Substitutions in a minibinder against a Lactobacillus RidA family protein

The target was a RidA family protein from Lactobacillus.

Target sequence: MTPFENVRIVGNLCYVSGQVPVKSNGEIDKTKDFYQLAMESLTVIKNIAEKQNKTVDDIVKTTLYMTDITQLKEANKAYLEIFKDRKPARSALGVSGLAGGVNLEIDAVIALD

Starting binder sequence: SEPIETMRRLQRRADEFEPEIGEFLRRLVREHGPEEAAARAFEGADRYREEFGDDLSEEDFLFVLRIIVNRVIREEN

Here is the predicted structure of the unmutated complex.
Amino acid sequence: MTPFENVRIVGNLCYVSGQVPVKSNGEIDKTKDFYQLAMESLTVIKNIAEKQNKTVDDIVKTTLYMTDITQLKEANKAYLEIFKDRKPARSALGVSGLAGGVNLEIDAVIALD
Amino acid sequence: SEPIETMRRLQRRADEFEPEIGEFLRRLVREHGPEEAAARAFEGADRYREEFGDDLSEEDFLFVLRIIVNRVIREEN
């Protein structure tokens, strides 16, 4: 049994659990291509926003976890590509490891108002 | 609102399906690793939808399956 929910909605805020990078075919991406990894996780979060009739402009916060923080410039390219108008508040952290053995994970908060 | 209720409903469906789909996915992770397990889960989506969620559109079922995969992958190292 999984001890957490994928999203938790409180008032007008949707708290999104960390999303691991997935390729278009459903495969988990365990590479160290941090631009690709960030694009993949951000795309999942974008789809979660869209399921609630929102857009990336409504993603008000993310936390970016990376197993190699020296690659932050690559993740930043993905952020700039996804968040063209409004940008989320963000923390970016280097970590020793992530669940599932992935190299990147992103959680988020989506405003539903 | 309707979008909030839609998201809550789909998450509840993921909770409903997880005992069966999640257990199978956990076995695949043990046998083949998380990358292949996730890919195989999505390859079998039509069969899972017919068996568990034939009242859901294909798009909604794939959304639910993504929820389950993300949960299972993130519950272990």

All structures and binding outcomes were computed from models of the complex, and none was measured.

(1) The first design carried I4Y+R8F in helix 1, where I4 had rested against target I9 and L112, and R8 against target I9. According to the prediction, the pair weakened binding, so the starting binder remained the template. Y4 kept the old contacts and reached target Q52, but F8 found no steady partner and binder N70 and E75 each lost hydrogen bonding. The bulkier rings may have shifted the binder's seating.

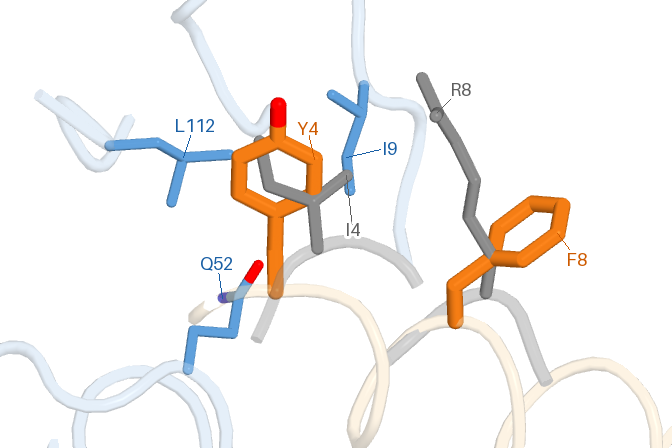
I4Y+R8F near target I9, Q52 and L112, with old side chains gray, new ones orange and target residues blue. These views use one predicted model apiece and draw its polar contacts as dashes; the text goes by what most predictions agree on, which may be fewer bonds.

(2) F63E+N70Q altered helix 3. F63 had lain against target I48 and K51, while N70 hydrogen-bonded to target N6, Q19 and the backbone of G18 and V20. Assessed computationally, the design fell far below the template. No reliable complex emerged. A charge beside target I48 and an overlong amide in the hydrogen-bond network were both plausible causes.

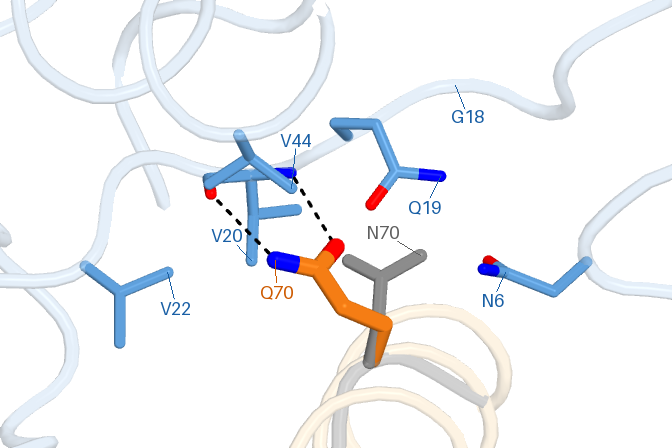
N70Q with target N6, G18, Q19, V20, V22 and V44.

(3) L10V+E18M replaced two helix 1 residues, a leucine touching target K51 and a glutamate hydrogen-bonded to target T2. Predicted affinity was about maintained, and the template was kept. V10 lost steady contact and M18 only grazed target T2, suggesting that neither original interaction was essential.

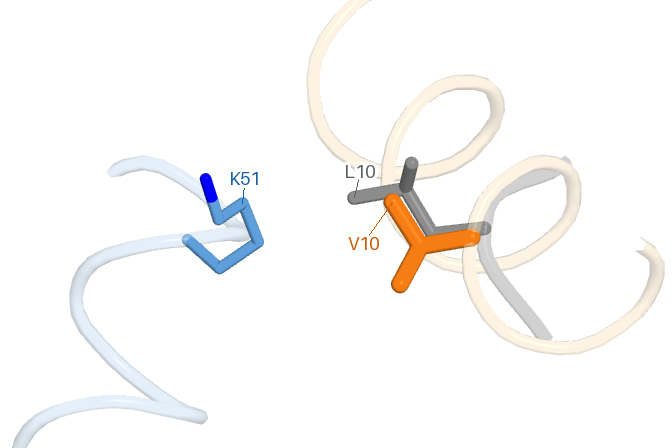
L10V beside target K51.

(4) I4F+R66V changed the helix 1 contact with target I9 and L112 and the helix 3 contact with target V22. The computed effect on binding was strongly unfavorable. The binder could not be placed with confidence. Both designs with a ring at position 4 had now fared worse, though each carried a second substitution.

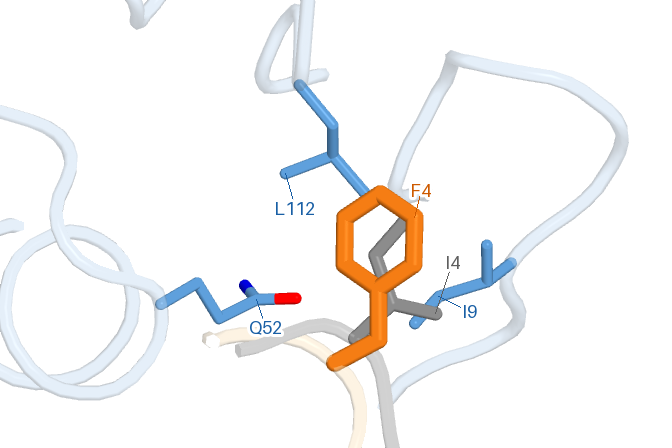
I4F near target I9, Q52 and L112.

(5) In E35R+F63L, the original E35 in helix 2 had met target E27, I28 and K30, and F63 had covered target I48 and K51. One would expect this variant to bind much more weakly than the template. Its position on the target was uncertain. Arginine might have been repelled by target K30, or leucine might have covered the target helix less fully than phenylalanine.

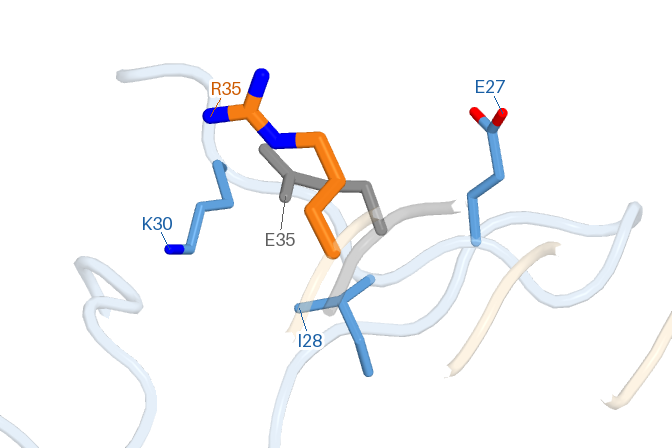
E35R with target E27, I28 and K30.

(6) Q11I+R71L replaced Q11 in helix 1, hydrogen-bonded to the backbone of target N6 and V7, and R71 in helix 3, which leaned on target T2 and F4. The prediction made the binder far worse at holding the target. No dependable binding mode was found. Isoleucine cannot make side-chain hydrogen bonds, a likely cost, although R71L may have contributed.

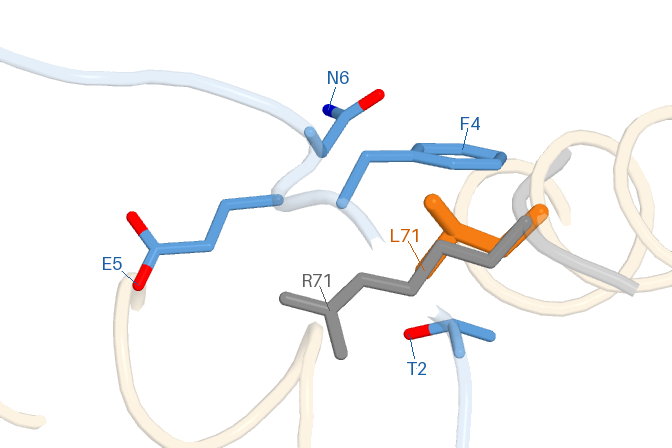
R71L near target T2, F4, E5 and N6.

(7) I67Y+R71T changed helix 3, where I67 had touched target N6, and R71 target T2 and F4. In the modelled comparison, the design performed like the template and did not replace it. Y67 gained a hydrogen bond to the backbone of target V7, while T71 retained only target F4 and binder Q11 lost its bond to target N6. Gains and losses may have cancelled.

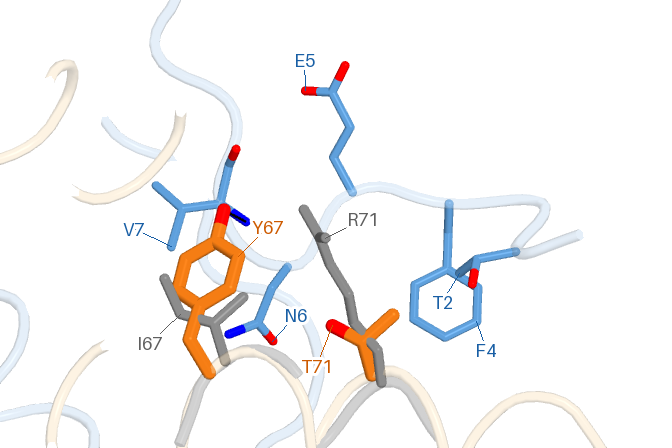
I67Y+R71T with target T2, F4, E5, N6 and V7.

(8) A38R+R74G involved A38 in helix 2, against target I28, and R74 in helix 3. That arginine had lain along target F4 and V20, hydrogen-bonded to target S17 and the G18 backbone, and formed a salt bridge with target E105. Predicted affinity dropped sharply. No trustworthy complex was obtained. Glycine offers none of these side-chain interactions and destabilizes helices, while R38 may have added crowding.

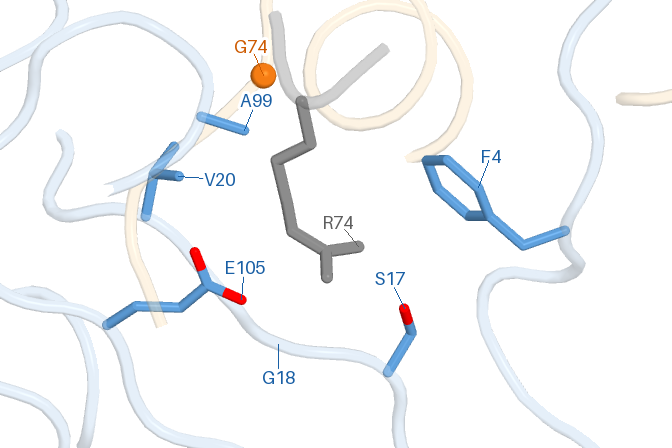
R74G, laid onto the earlier design's pose, with target F4, S17, G18, V20, A99 and E105.

(9) A38L+E75V replaced the alanine touching target I28 and the helix 3 glutamate hydrogen-bonded to target T2. The modelled effect was unfavorable. The binding geometry remained unresolved. Leucine may have been too large for position 38, or the beta-branched valine poorly suited to the end of the helix.

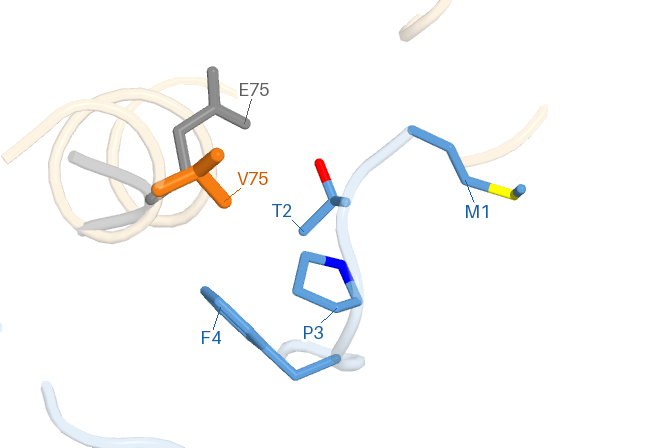
E75V beside target M1, T2, P3 and F4.

(10) M7T+E35D shortened M7 in helix 1, which had spanned target V7, I9 and Q52, and E35, which had met target E27, I28 and K30. This variant would be expected to bind more weakly than the template. It did not dock convincingly, perhaps because the shorter side chains no longer reached their partners.

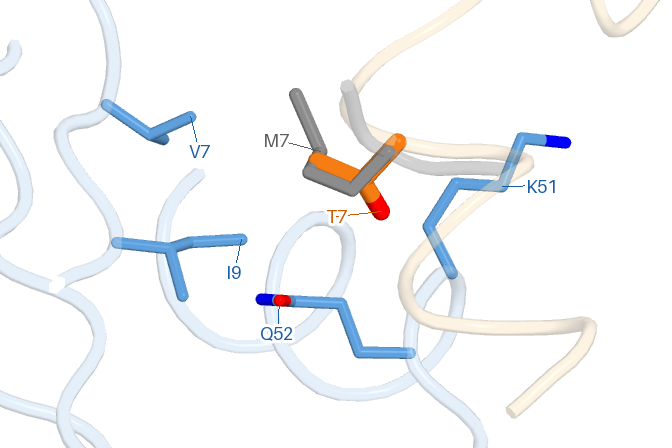
M7T with target V7, I9, K51 and Q52.

(11) A39K+E75M changed A39 in helix 2, next to target E27, and E75, the hydrogen-bond partner of target T2. According to the prediction, the binder held the target better, and this design became the template. M75 lay across target T2, P3 and F4, whereas K39 only brushed target N25, G26 and E27. Methionine's flexible nonpolar chain probably suited the proline and phenylalanine, though lysine's charge near target E27 could also have helped.

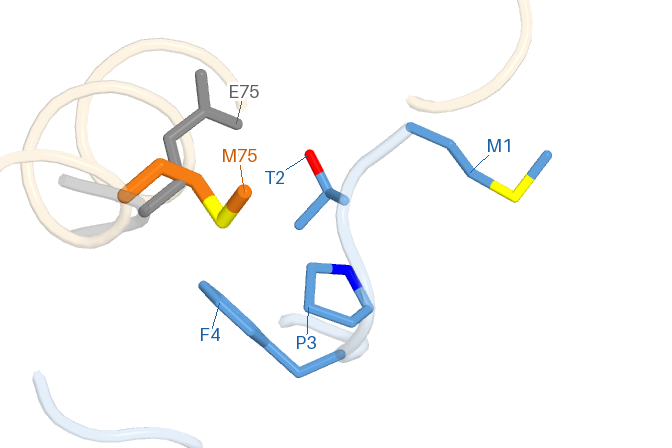
E75M beside target M1, T2, P3 and F4.

(12) P3A+N70D replaced P3 in helix 1, against target Q52 and N53, and N70, still hydrogen-bonded to target G18, Q19 and V20. When assessed in the model, the design greatly underperformed the new template. A3 kept only target Q52, and D70 made just faint contacts. Aspartate matches asparagine in size but cannot donate side-chain hydrogen bonds, which likely undid the network.

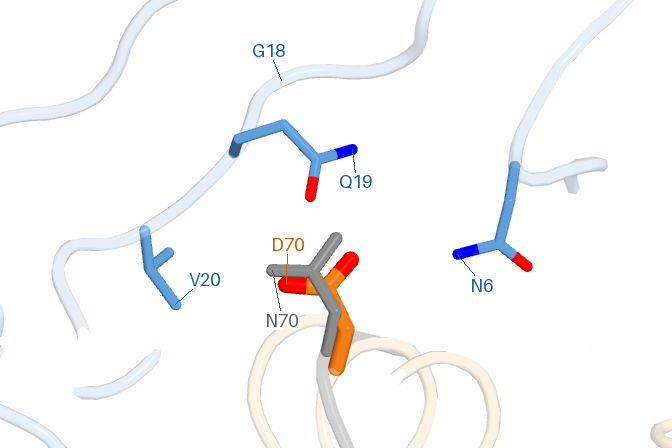
N70D with target N6, G18, Q19 and V20.

(13) E35L+R74D changed the glutamate touching target E27 and K30 and the arginine paired with target E105. Computed affinity decreased steeply. The model offered no credible placement. Aspartate would bring a negative charge toward target E105 while giving up arginine's hydrogen bonds, although the share due to E35L was unknown.

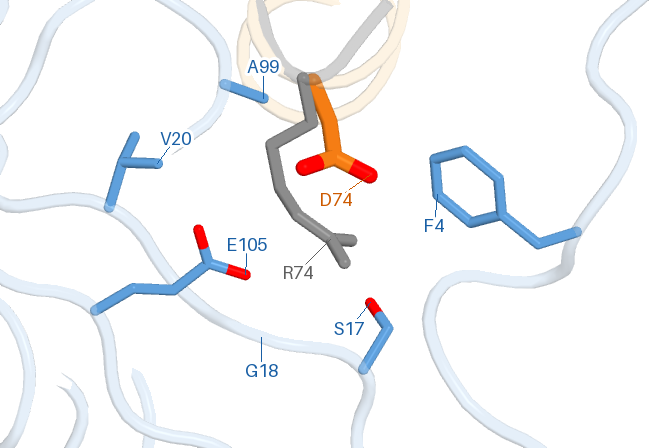
R74D with target F4, S17, G18, V20, A99 and E105.

(14) E35W+R74I revisited the same positions, facing target E27 and K30 and the site around target E105, respectively. The predicted effect was highly unfavorable. W35 touched only target K30. I74 contacted target F4, V20 and A99, but the hydrogen bonds and salt bridge were gone, suggesting that nonpolar contact could not stand in for arginine's charged tip.

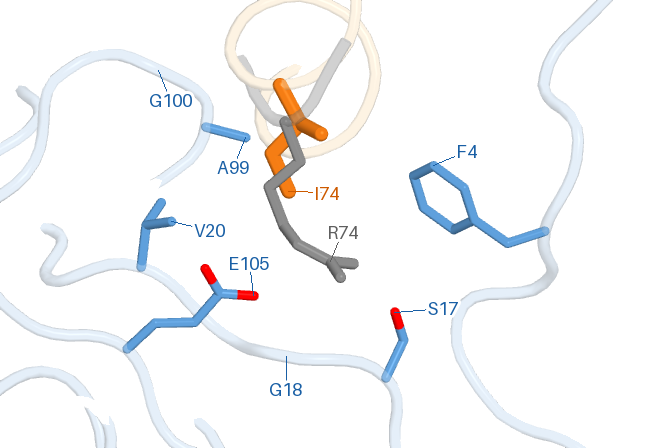
R74I with target F4, S17, G18, V20, A99, G100 and E105.

(15) P34F+K39S altered helix 2, where P34 had skimmed target I28, K30 and G100, and K39 target N25, G26 and E27. One would expect weaker binding than with the template. F34 remained marginal, S39 settled against target G26 and E27, and binder E35 lost contact with target E27. These contacts did not clearly explain the decline, though the lost positive charge may have mattered.

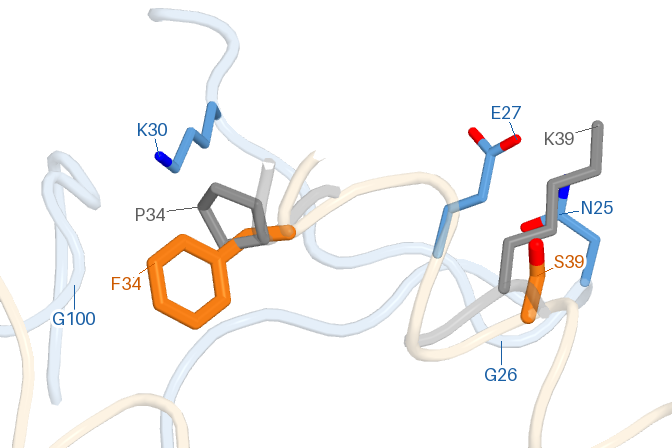
P34F+K39S near target N25, G26, E27, K30 and G100.

(16) M7Q+F42Q replaced M7, which in this template touched target V7, I48, K51 and Q52, and F42 in helix 2, which covered target G26. By the prediction, the binder held the target less well. Q7 retained only target V7 and Q52, while Q42 met target N25 and G26. Polar amides were probably poorer packing partners than the nonpolar side chains they replaced.

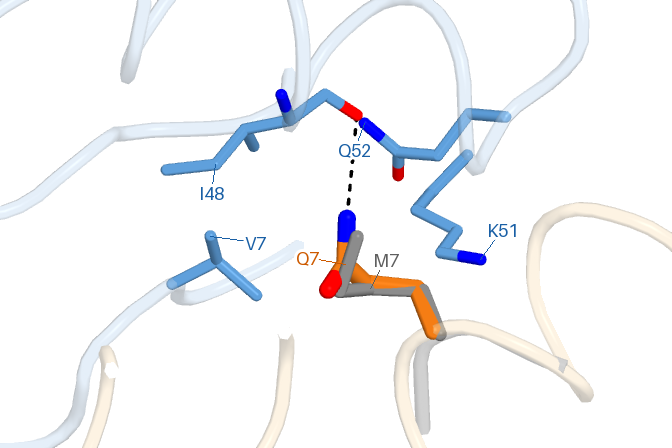
M7Q with target V7, I48, K51 and Q52.

(17) M7Y+R71F changed the same methionine, between target V7 and the helix bearing I48, and the arginine against target T2 and F4. On computational assessment, the design trailed the template by a wide margin. No well-defined complex formed. Either rigid ring may have fitted badly where a flexible chain had been.

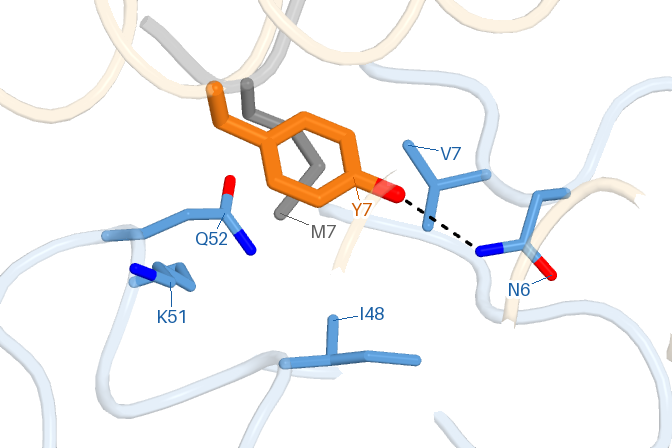
M7Y with target N6, V7, I48, K51 and Q52.

(18) D15R+R71K combined a substitution at D15 in helix 1, which had no steady target contact, with one at R71, against target T2 and F4. Predicted affinity increased, and the design became the template. R15 and K71 both formed salt bridges with target E5, and K71 kept the old contacts while hydrogen-bonding to target T2. Engaging this previously unpaired glutamate likely explained the gain, though the two substitutions were not separated.

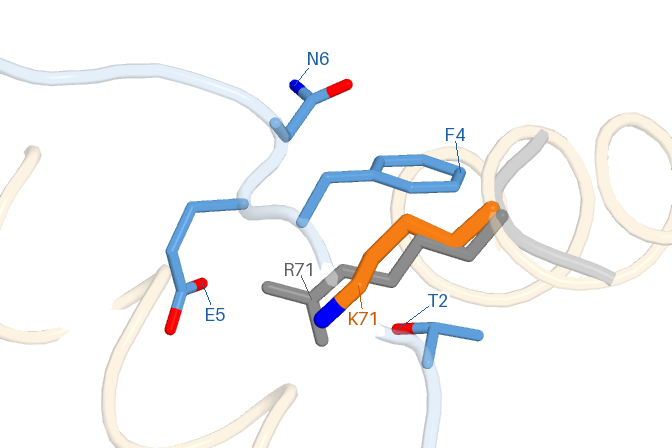
R71K with target T2, F4, E5 and N6.

(19) A38S+E76Q replaced the alanine against target I28 and E76, in the terminal loop, whose backbone hydrogen-bonded to that of target G100. The computed effect was favorable, and both substitutions were carried forward. S38 kept its contact with target I28 and added a hydrogen bond to the target G26 backbone. Q76 preserved the backbone bond, while binder K71 lost its hydrogen bond to target T2. Serine seemed small enough to fit while adding a polar link, but removing the charge at position 76 may also have helped.

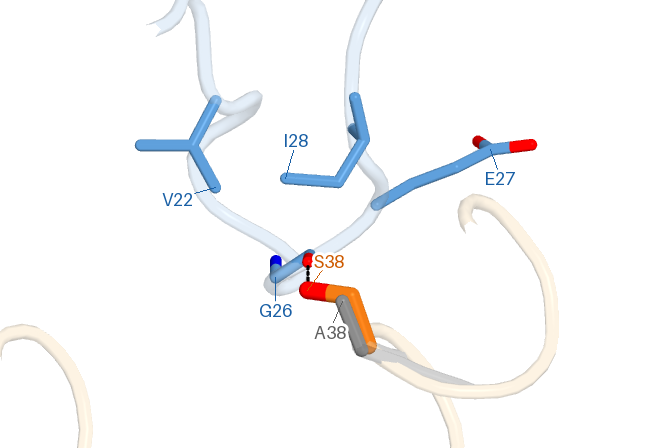
A38S with target V22, G26, E27 and I28.

The best design overall carried D15R+A38S+A39K+R71K+E75M+E76Q. It had a confidently modelled interface and was predicted to bind far better than the starting binder.

Final binder sequence: SEPIETMRRLQRRAREFEPEIGEFLRRLVREHGPEEASKRAFEGADRYREEFGDDLSEEDFLFVLRIIVNKVIRMQN

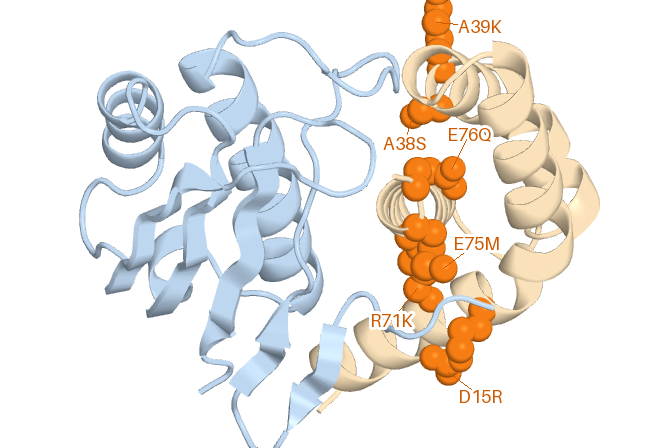
The whole final complex, with the target pale blue, the binder pale orange and side chains that differ from the start as orange spheres.

Because every design changed two positions, preferences at single positions remained inferences. The predictions favored a polar core on helix 3, with binder N70 hydrogen-bonded to target G18, Q19 and V20, and binder R74 reaching target S17, G18 and E105. Every design that replaced either fared far worse. Around this core they favored nonpolar packing, with binder I4 against target I9 and L112, a flexible M7 between target V7 and Q52, and F63 over target I48 and K51. Binder Q11 supplied hydrogen bonds to the backbone of target N6 and V7.

At the target's N-terminus, the predictions favored positive side chains at binder positions 15 and 71 for target E5, and methionine at position 75 over target P3 and F4. Along the target loop from G26 to K30, they favored binder E35, a small hydrogen-bonding S38, K39 and F42, while binder positions 10 and 18 appeared tolerant. They argued against rings at binder positions 4 and 7, shorter or polar replacements for M7, large side chains at 38, and above all disturbing N70 or R74.